Q: The target is a DUF5329 domain-containing protein from Pseudomonadota.

Target sequence: MTVTRFIAALGMSMSMLMLKPLHLQGADSTEHEVRLLIDAIAASRCNFNRNGRQHTAEEAAAHLELKYARAGRHIDSADEFITQLASSSSFTGRPYLMSCEGDTLPAGEWMIDALEQIRAHTQSLDQSTVSG

Starting minibinder: QRPLSREERELLERLARLMMTEDFAKFMKRNEKEIKRLKKNGDIQGLVAIVLAFFRSQGVDLDDIDPELQERILDHVDILFDPA

Co-folded model of the target and the binder:
């Protein structure tokens, strides 16, 4: 009786390993671009206004990382991350703002531009790899 | 902007778990119209009062907590209003 339970447990373990590659393919692309966006925010040295309070770039990046960790399963692209999670507060409905060298703009606009630059850089690396 | 203590992190985790309960879902539904009105009017203090009332109903009294910790709690609540 005890030996029979061991055999059944080992059988189920093998099946779980074969499914992992399919799960990661689409999520890795979105997760990668979101990570690069959050890193760009942390490196921006801009101040962030959230719900009327100022935050450092590092605090804003940590905050957005937590938003993605919680709600990211509902996000199918970095574009949706920007529009659905990172541009405004679901609590207050107010847009997040970035202040860079005295200039203030909506954080969503800054991130759309940053994502375009990330994607252009990735395309440049792919072309360089094919040429080399 | 000081790092959070262990006790402060544990408090935030407890509040996050409370916001994942059926009681919180019922609270959101009961207050849906008032929350929409407060958002439309830009009444952040009113929104804060509603959230604090929920936590008080769950046995968490945040009225005596350091004002800086209250601000960090409410920044964390900003995260929790997104769907899990």
């Amino acid at each position: 009786m005890t030996v029979t339970r061991f055999i059944a447990a080992l059988g189920m373990s093998m099946s779980m390993l074969m499914l992992k590659p399919l799960h990661l393919q689409g999520a890795d692309s979105t997760e990668h671009e979101v990570r690069l966006l959050i890193d760009a925010i942390a490196a921006s040295r801009c101040n962030f206004n959230r719900n009327g309070r100022q935050h450092t770039a590092e605090e804003a990046a940590a905050h957005l990382e937590l938003k993605y960790a919680r709600a990211g399963r509902h996000i199918d692209s970095a574009d949706e991350f920007i529009t659905q999670l990172a541009s405004s507060s679901s609590f207050t409905g107010r847009p997040y703002l970035m202040s860079c060298e005295g200039d203030t703009l909506p954080a969503g606009e800054w991130m759309i531009d940053a994502l375009e630059q990330i994607r252009a850089h990735t395309q440049s690396l792919d072309q360089s790899t094919v040429s080399g | 902007q000081r790092p959070l203590s262990r006790e402060e992190r544990e408090l935030l985790e407890r509040l996050a778990r409370l916001m994942m309960t059926e009681d919180f879902a019922k609270f959101m539904k009961r207050n849906e119209k008032e929350i929409k009105r407060l958002k439309k009017n830009g009444d952040i203090q009113g929104l804060v009062a509603i959230v604090l009332a929920f936590f008080r109903s769950q046995g968490v009294d945040l009225d005596d907590i350091d004002p800086e910790l209250q601000e960090r709690i409410l920044d964390h609540v900003d995260i929790l209003f997104d769907p899990a």

A: All structures and outcomes here are computed predictions, judged at the binding interface, rather than measurements.

Q: What does D78Y do to the binder?

A: It scores far below the starting design, our reference. In the binder's fourth helix, Asp78 hydrogen-bonds to the target's Asn51, His63, Ser89 and Tyr96. With tyrosine, no reliable complex is predicted, probably because a bulky ring cannot replace a small carboxylate among these polar partners.

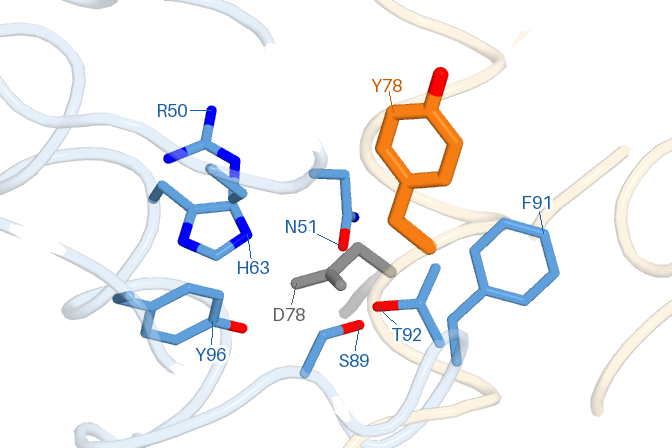
D78Y, laid onto the earlier pose near target Asn51, His63, Ser89 and Tyr96, with the old side chain gray, the new one orange and target residues blue. Here and below, any dashes link polar atoms that lie close in one sampled model; the description keeps to bonds found in a majority of the models.

Q: What about V48L+E71M+D75N?

A: The combination is predicted to be very harmful, leaving the binder's placement uncertain. In the reference, binder Glu71 and Asp75 form salt bridges from helix 4 to target Arg53 and Arg50, respectively, while Val48 only grazes target Phe91. Removing both charges is a plausible cause, though no mutation is isolated.

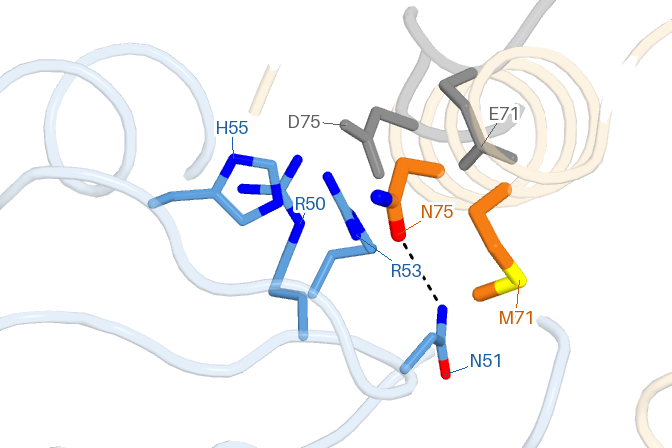
D75N and E71M beside target Arg50, Asn51, Arg53 and His55.

Q: And V51A+D78S+A84L?

A: This variant falls far below the reference and has no dependable pose. Binder Val51, in helix 3, normally rests against target Phe91, and the backbone of terminal Ala84 hydrogen-bonds to target Arg73 and His74. Alanine offers the ring less surface, and serine lacks Asp78's charge and reach, so several losses may combine.

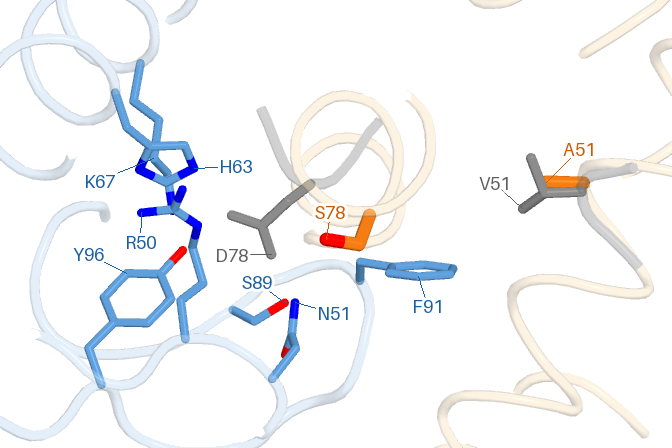
D78S and V51A, laid onto the earlier pose near target Asn51, His63, Ser89, Phe91 and Tyr96.

Q: How does M20I+V48F+D75S fare?

A: It scores far below the reference, without a credible docking. Binder Met20 and Val48 only brush target Arg70 and Phe91, whereas Asp75 has a salt bridge to target Arg50 that serine cannot make. That loss is one suspect, and crowding by phenylalanine is another.

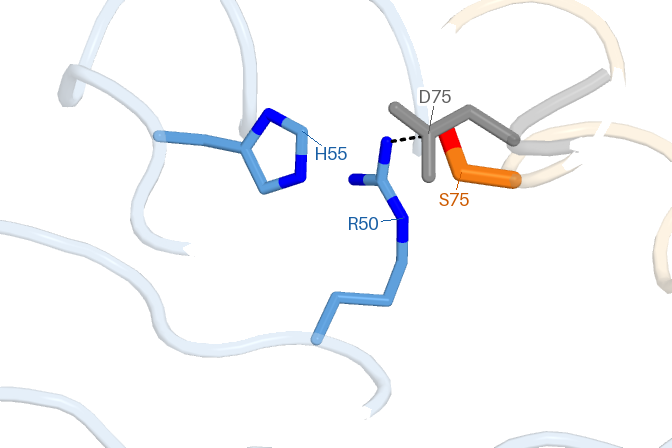
D75S near target Arg50 and His55.

Q: What happens with P83M?

A: It is predicted to be harmful. In the binder's tail, Pro83 lies against target His74, while methionine meets target Ala71 instead. Helix 4 gains some contacts, but binder Asp78 loses its hydrogen bonds to target Asn51 and His63. Proline's rigidity may help hold this region in register.

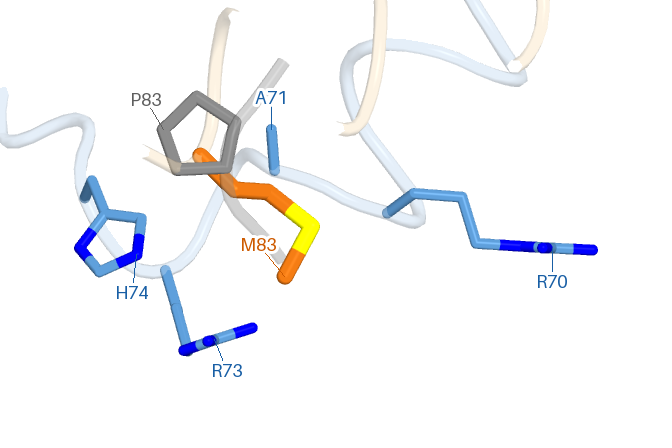
P83M among target Arg70, Ala71, Arg73 and His74.

Q: What about D75Q alone?

A: The variant scores far below the reference, and no convincing complex emerges. Glutamine is polar but longer and uncharged, so it cannot reproduce binder Asp75's salt bridge with target Arg50. This single mutation suggests that the position needs a short acid.

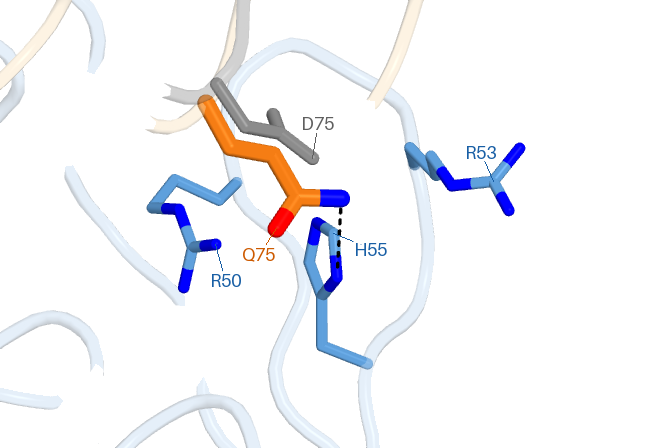
D75Q near target Arg50, Arg53 and His55.

Q: How about V51T+I79M+A84P?

A: These are predicted to be very harmful together, with no settled binding mode. Threonine brings a hydroxyl to where binder Val51 meets target Phe91. Methionine reshapes the side chain with which Ile79 touches target His63, Leu66 and Lys67, and proline restricts the backbone at Ala84. Any of these could contribute.

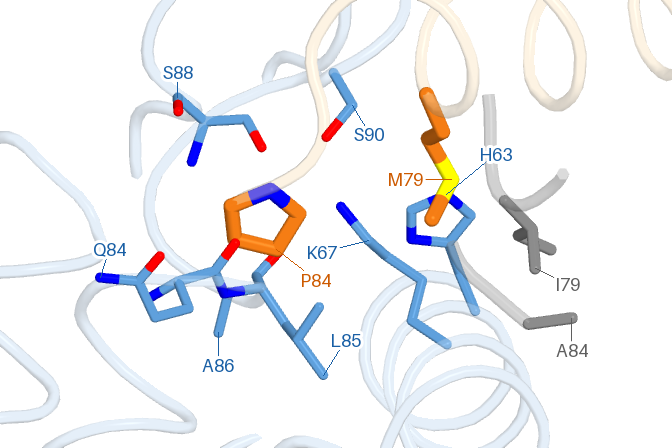
I79M and A84P, laid onto the earlier pose near target His63, Lys67, Leu85 and Ser90.

Q: What does I44M+I79Q+F81Y do?

A: It is predicted to be harmless, scoring about level with the reference, which stays. Binder Met44 keeps isoleucine's contacts with target Thr92 and Arg94, and Tyr81 keeps phenylalanine's with Ser90 and Phe91. Gln79 retains target His63 but gives up Leu66 and Lys67, and binder Glu71 loses its salt bridge. New contacts, including binder Met28 against target Phe91, may compensate.

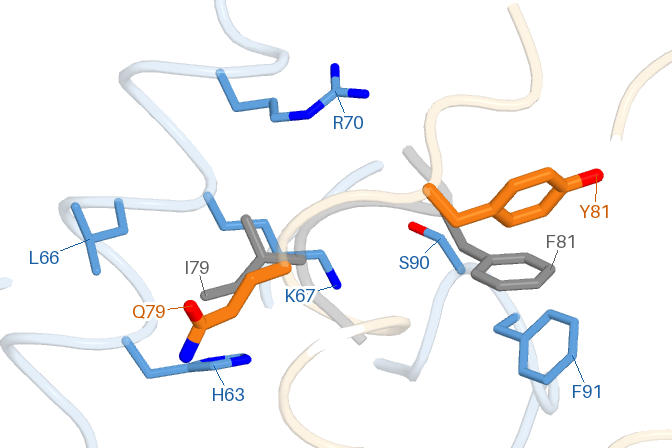
I79Q and F81Y with target His63, Leu66, Lys67, Arg70, Ser90 and Phe91.

Q: And K39N+D75S+D82E?

A: This lands far below the reference, with no trustworthy pose. Binder Lys39, in helix 2, normally hydrogen-bonds to the backbone of target Ser90 and leans on Phe91 and Thr92, a long reach for asparagine. Binder Asp82 pairs with target Lys67 and hydrogen-bonds to Ser90, geometry that glutamate could disturb. Asp75's charge also goes, so the cause is ambiguous.

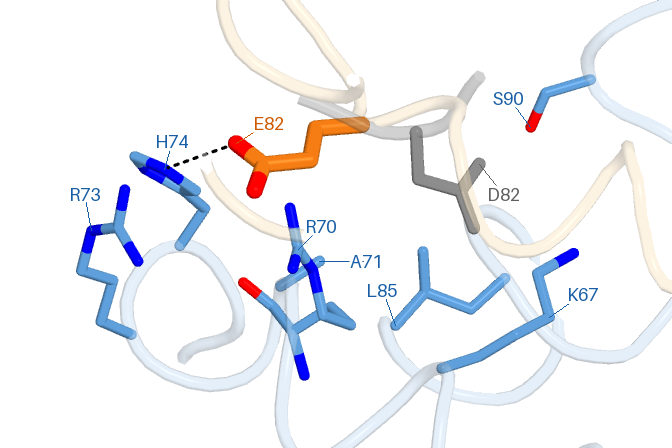
D82E near target Lys67, Arg70, Leu85 and Ser90.

Q: What about K29H?

A: It scores above the reference and takes its place. Neither lysine nor histidine at this site in binder helix 2 touches the target consistently, so the contacts do not explain the gain.

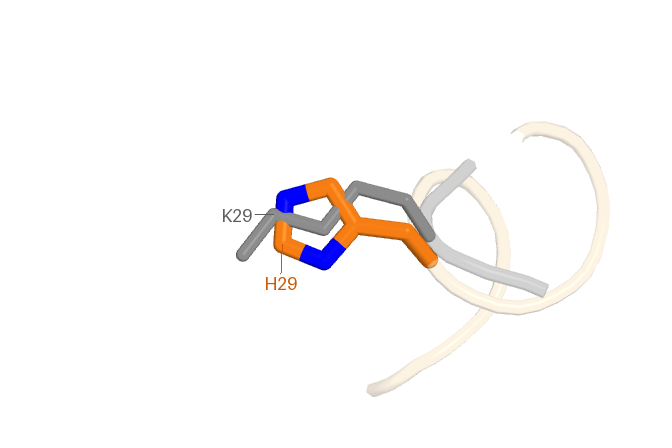
K29H, with no target residue close enough to be drawn.

Q: With His29 in place, what does D82R do?

A: It is predicted to be very harmful, and the binder has no well-defined placement. Its Asp82 forms a salt bridge with target Lys67, hydrogen-bonds to Ser90 and Arg70, and touches Leu85. Arginine reverses the charge beside basic residues, which probably disrupts this arrangement.

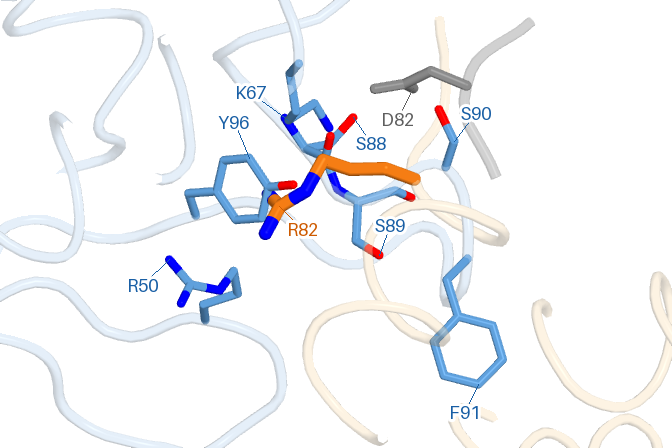
D82R, laid onto the earlier pose near target Lys67, Ser89, Ser90 and Phe91.

Q: How does L80K fare?

A: It scores far below the reference. At the end of binder helix 4, lysine preserves the backbone hydrogen bond to target Arg70 but loses leucine's packing against that residue. Contacts elsewhere shift both ways. Trading a nonpolar surface for a positive charge next to arginine is a likely cost.

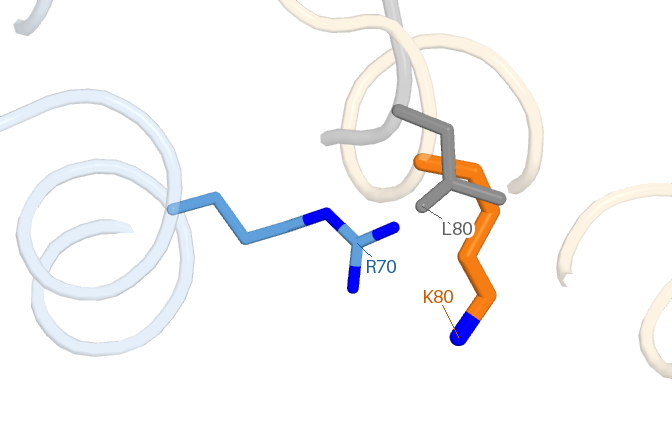
L80K beside target Arg70.

Q: And P67E?

A: The prediction is that it is very harmful, with no reliable complex. Binder Pro67 has no lasting contact with the target, so contacts offer no explanation. Proline may help shape the start of helix 4.

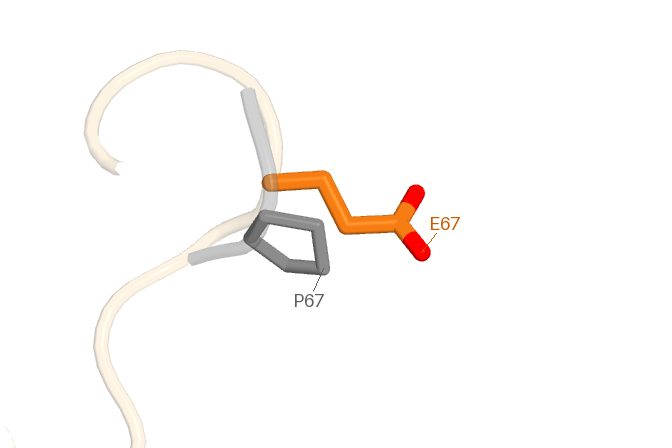
P67E, laid onto the earlier pose, with no target residue close enough to be drawn.

Q: What comes of Q1G+L47V+D78L?

A: The variant scores far below the reference and lacks a credible pose. Binder Gln1 only skims target Glu59, but Leu47 sits against target Phe91 and Thr92, where valine would reach less far. Leucine cannot make Asp78's side-chain hydrogen bonds. That fits the other substitutions at 78, although the effects are not separated here.

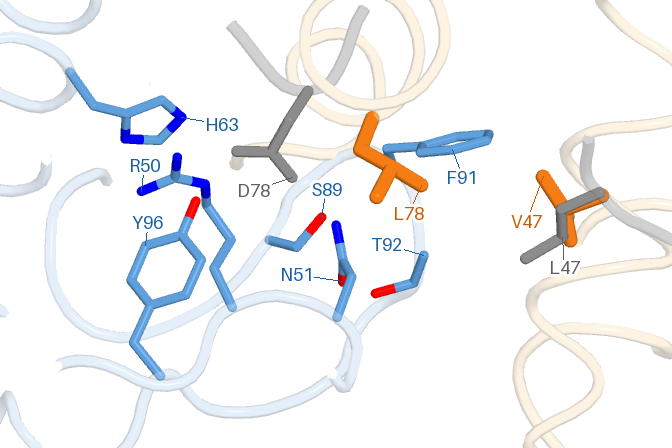
D78L and L47V, laid onto the earlier pose near target His63, Ser89, Phe91, Thr92 and Tyr96.

Q: What about M20Y+K39R+F81Y?

A: The set is predicted to be helpful and becomes the reference. Binder Lys39 touches only target Thr92 in the His29 design, while arginine extends to Gly93 too. Tyr81 keeps the contacts with target Ser90 and Phe91, and position 20 has no stable contact before or after. Binder Met28 also reaches target Phe91, while Val48 leaves it and Asp78 loses its bond to target Asn51. Broader coverage of the Phe91 loop may help, but no single mutation can be credited.

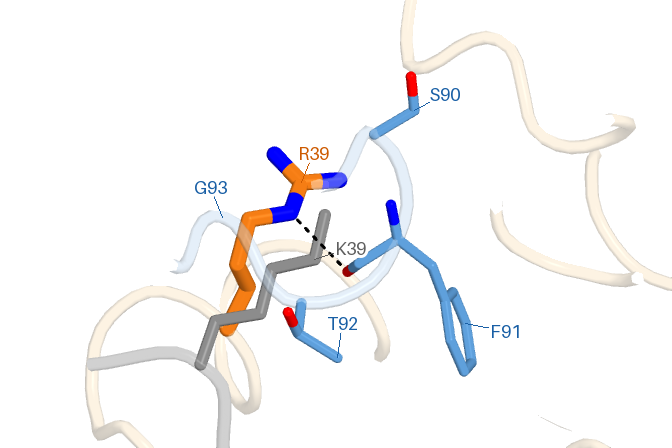
K39R alongside target Ser90, Phe91, Thr92 and Gly93.

Q: On that background, how does E68Y+E71V+I79K do?

A: It comes in below the reference. Binder Glu68 has a salt bridge to target Arg53 that tyrosine does not replace, while Val71 still touches that arginine. Lys79 keeps target His63 but loses isoleucine's contacts with Leu66 and Arg70. Since glutamine at 79 appears tolerated in an earlier combination, the shift toward positive charge may matter more than the lost packing.

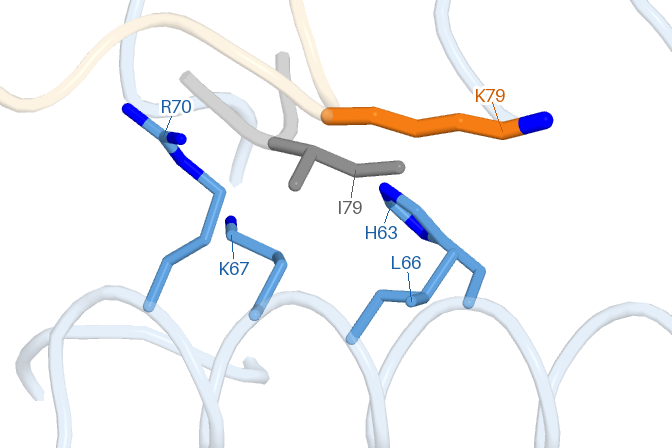
I79K near target His63, Leu66, Lys67 and Arg70.

Q: What does D82R do on the present reference?

A: It scores far below it, and the binder adopts a different pose. Binder Asp82 has no persistent target contact in this reference, and arginine only grazes target Arg73. A broken salt bridge therefore cannot be the whole story at this position. Added positive charge near a basic surface may unsettle the docking.

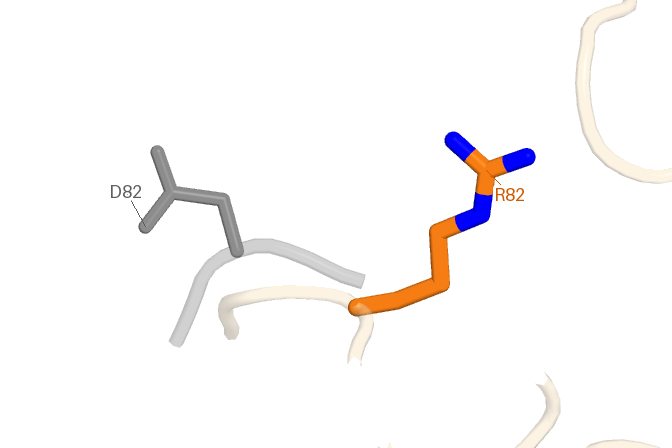
D82R, with the old binder laid onto the new pose and no target residue close enough to be drawn.

Q: And L74V+D75T?

A: The pair is predicted to be very harmful. Binder Val74 still touches target Phe91, as leucine does. Asp75, however, bridges both target Arg50 and Arg53, whereas threonine manages a hydrogen bond to Arg50 and a contact with His63. Lost charge pairing fits the other variants at 75, though these two branched residues may also destabilize the helix.

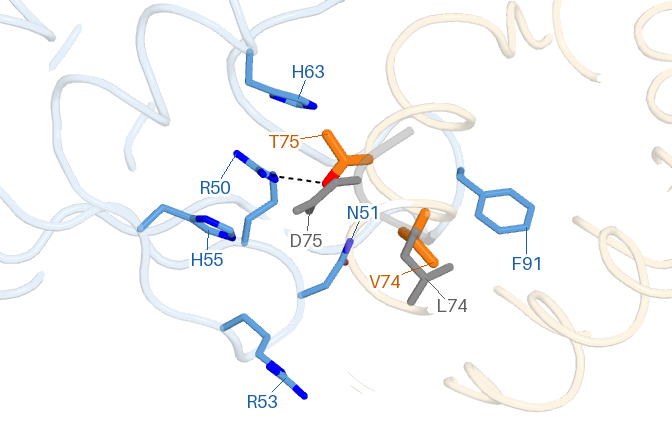
D75T and L74V with target Arg50, Arg53, His63 and Phe91.

Q: What about E71G+D82R?

A: This variant scores above the reference and replaces it. Binder Glu71 lies against target Arg53, which glycine hardly reaches, and Arg82 gains a contact with target Ala71. Binder Arg72 stops pressing against target Arg53, though the like charges remain close. Because D82R alone scores far lower on the same background, the gain appears to depend on E71G, either itself or in combination. The contacts do not show why.

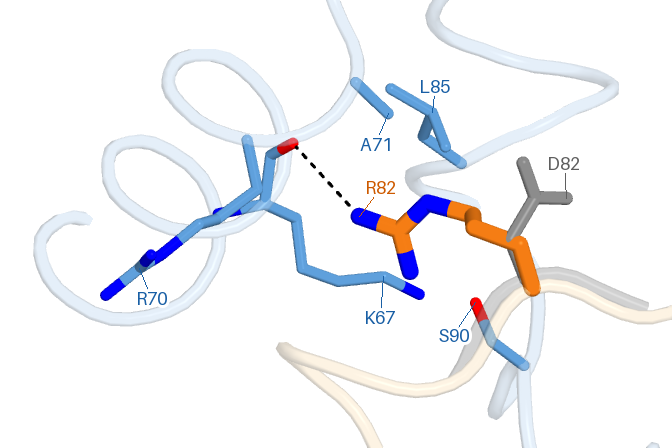
D82R near target Lys67, Arg70, Ala71, Leu85 and Ser90.

Q: Which design is best overall?

A: The one carrying M20Y+K29H+K39R+E71G+F81Y+D82R, which scores far above the start and has a confidently predicted interface.

Final sequence: QRPLSREERELLERLARLMYTEDFAKFMHRNEKEIKRLRKNGDIQGLVAIVLAFFRSQGVDLDDIDPELQGRILDHVDILYRPA

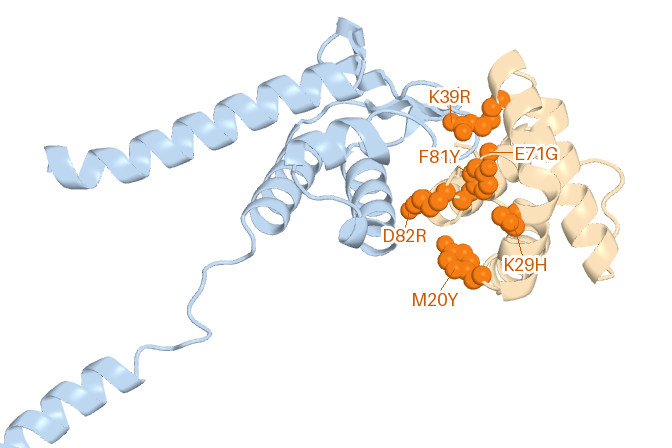
The whole final complex, with the target pale blue, the binder pale orange and side chains that differ from the start as orange spheres.

Q: What does this target want from a binder?

A: The predictions favor short acids at binder positions 75 and 78. In the final design, Asp75 pairs with target Arg50 and Arg53, with Glu68 also engaging Arg53. Asp78 hydrogen-bonds to target His63, Ser89, Tyr96 and the Ser90 backbone, and forms a salt bridge with Lys67. Every variant replacing either aspartate scores far lower.

The favored designs also surround target Phe91 with largely nonpolar side chains: binder Met28, Ile35, Leu47, Val51, Leu74, Val77 and an aromatic at 81. A long side chain at 39, finally arginine, follows the same target loop, with binder Ile44 against its Thr92 and Arg94. Nonpolar residues at 79 and 80 cover the target helix from His63 to Arg70, with 79 apparently the more tolerant.

The predictions argue against neutralizing the key acids, placing lysine at 80, and making the P67E or P83M substitutions. Arginine at 82 is favored only alongside Gly71, so a mutation needs judging in the design that will carry it.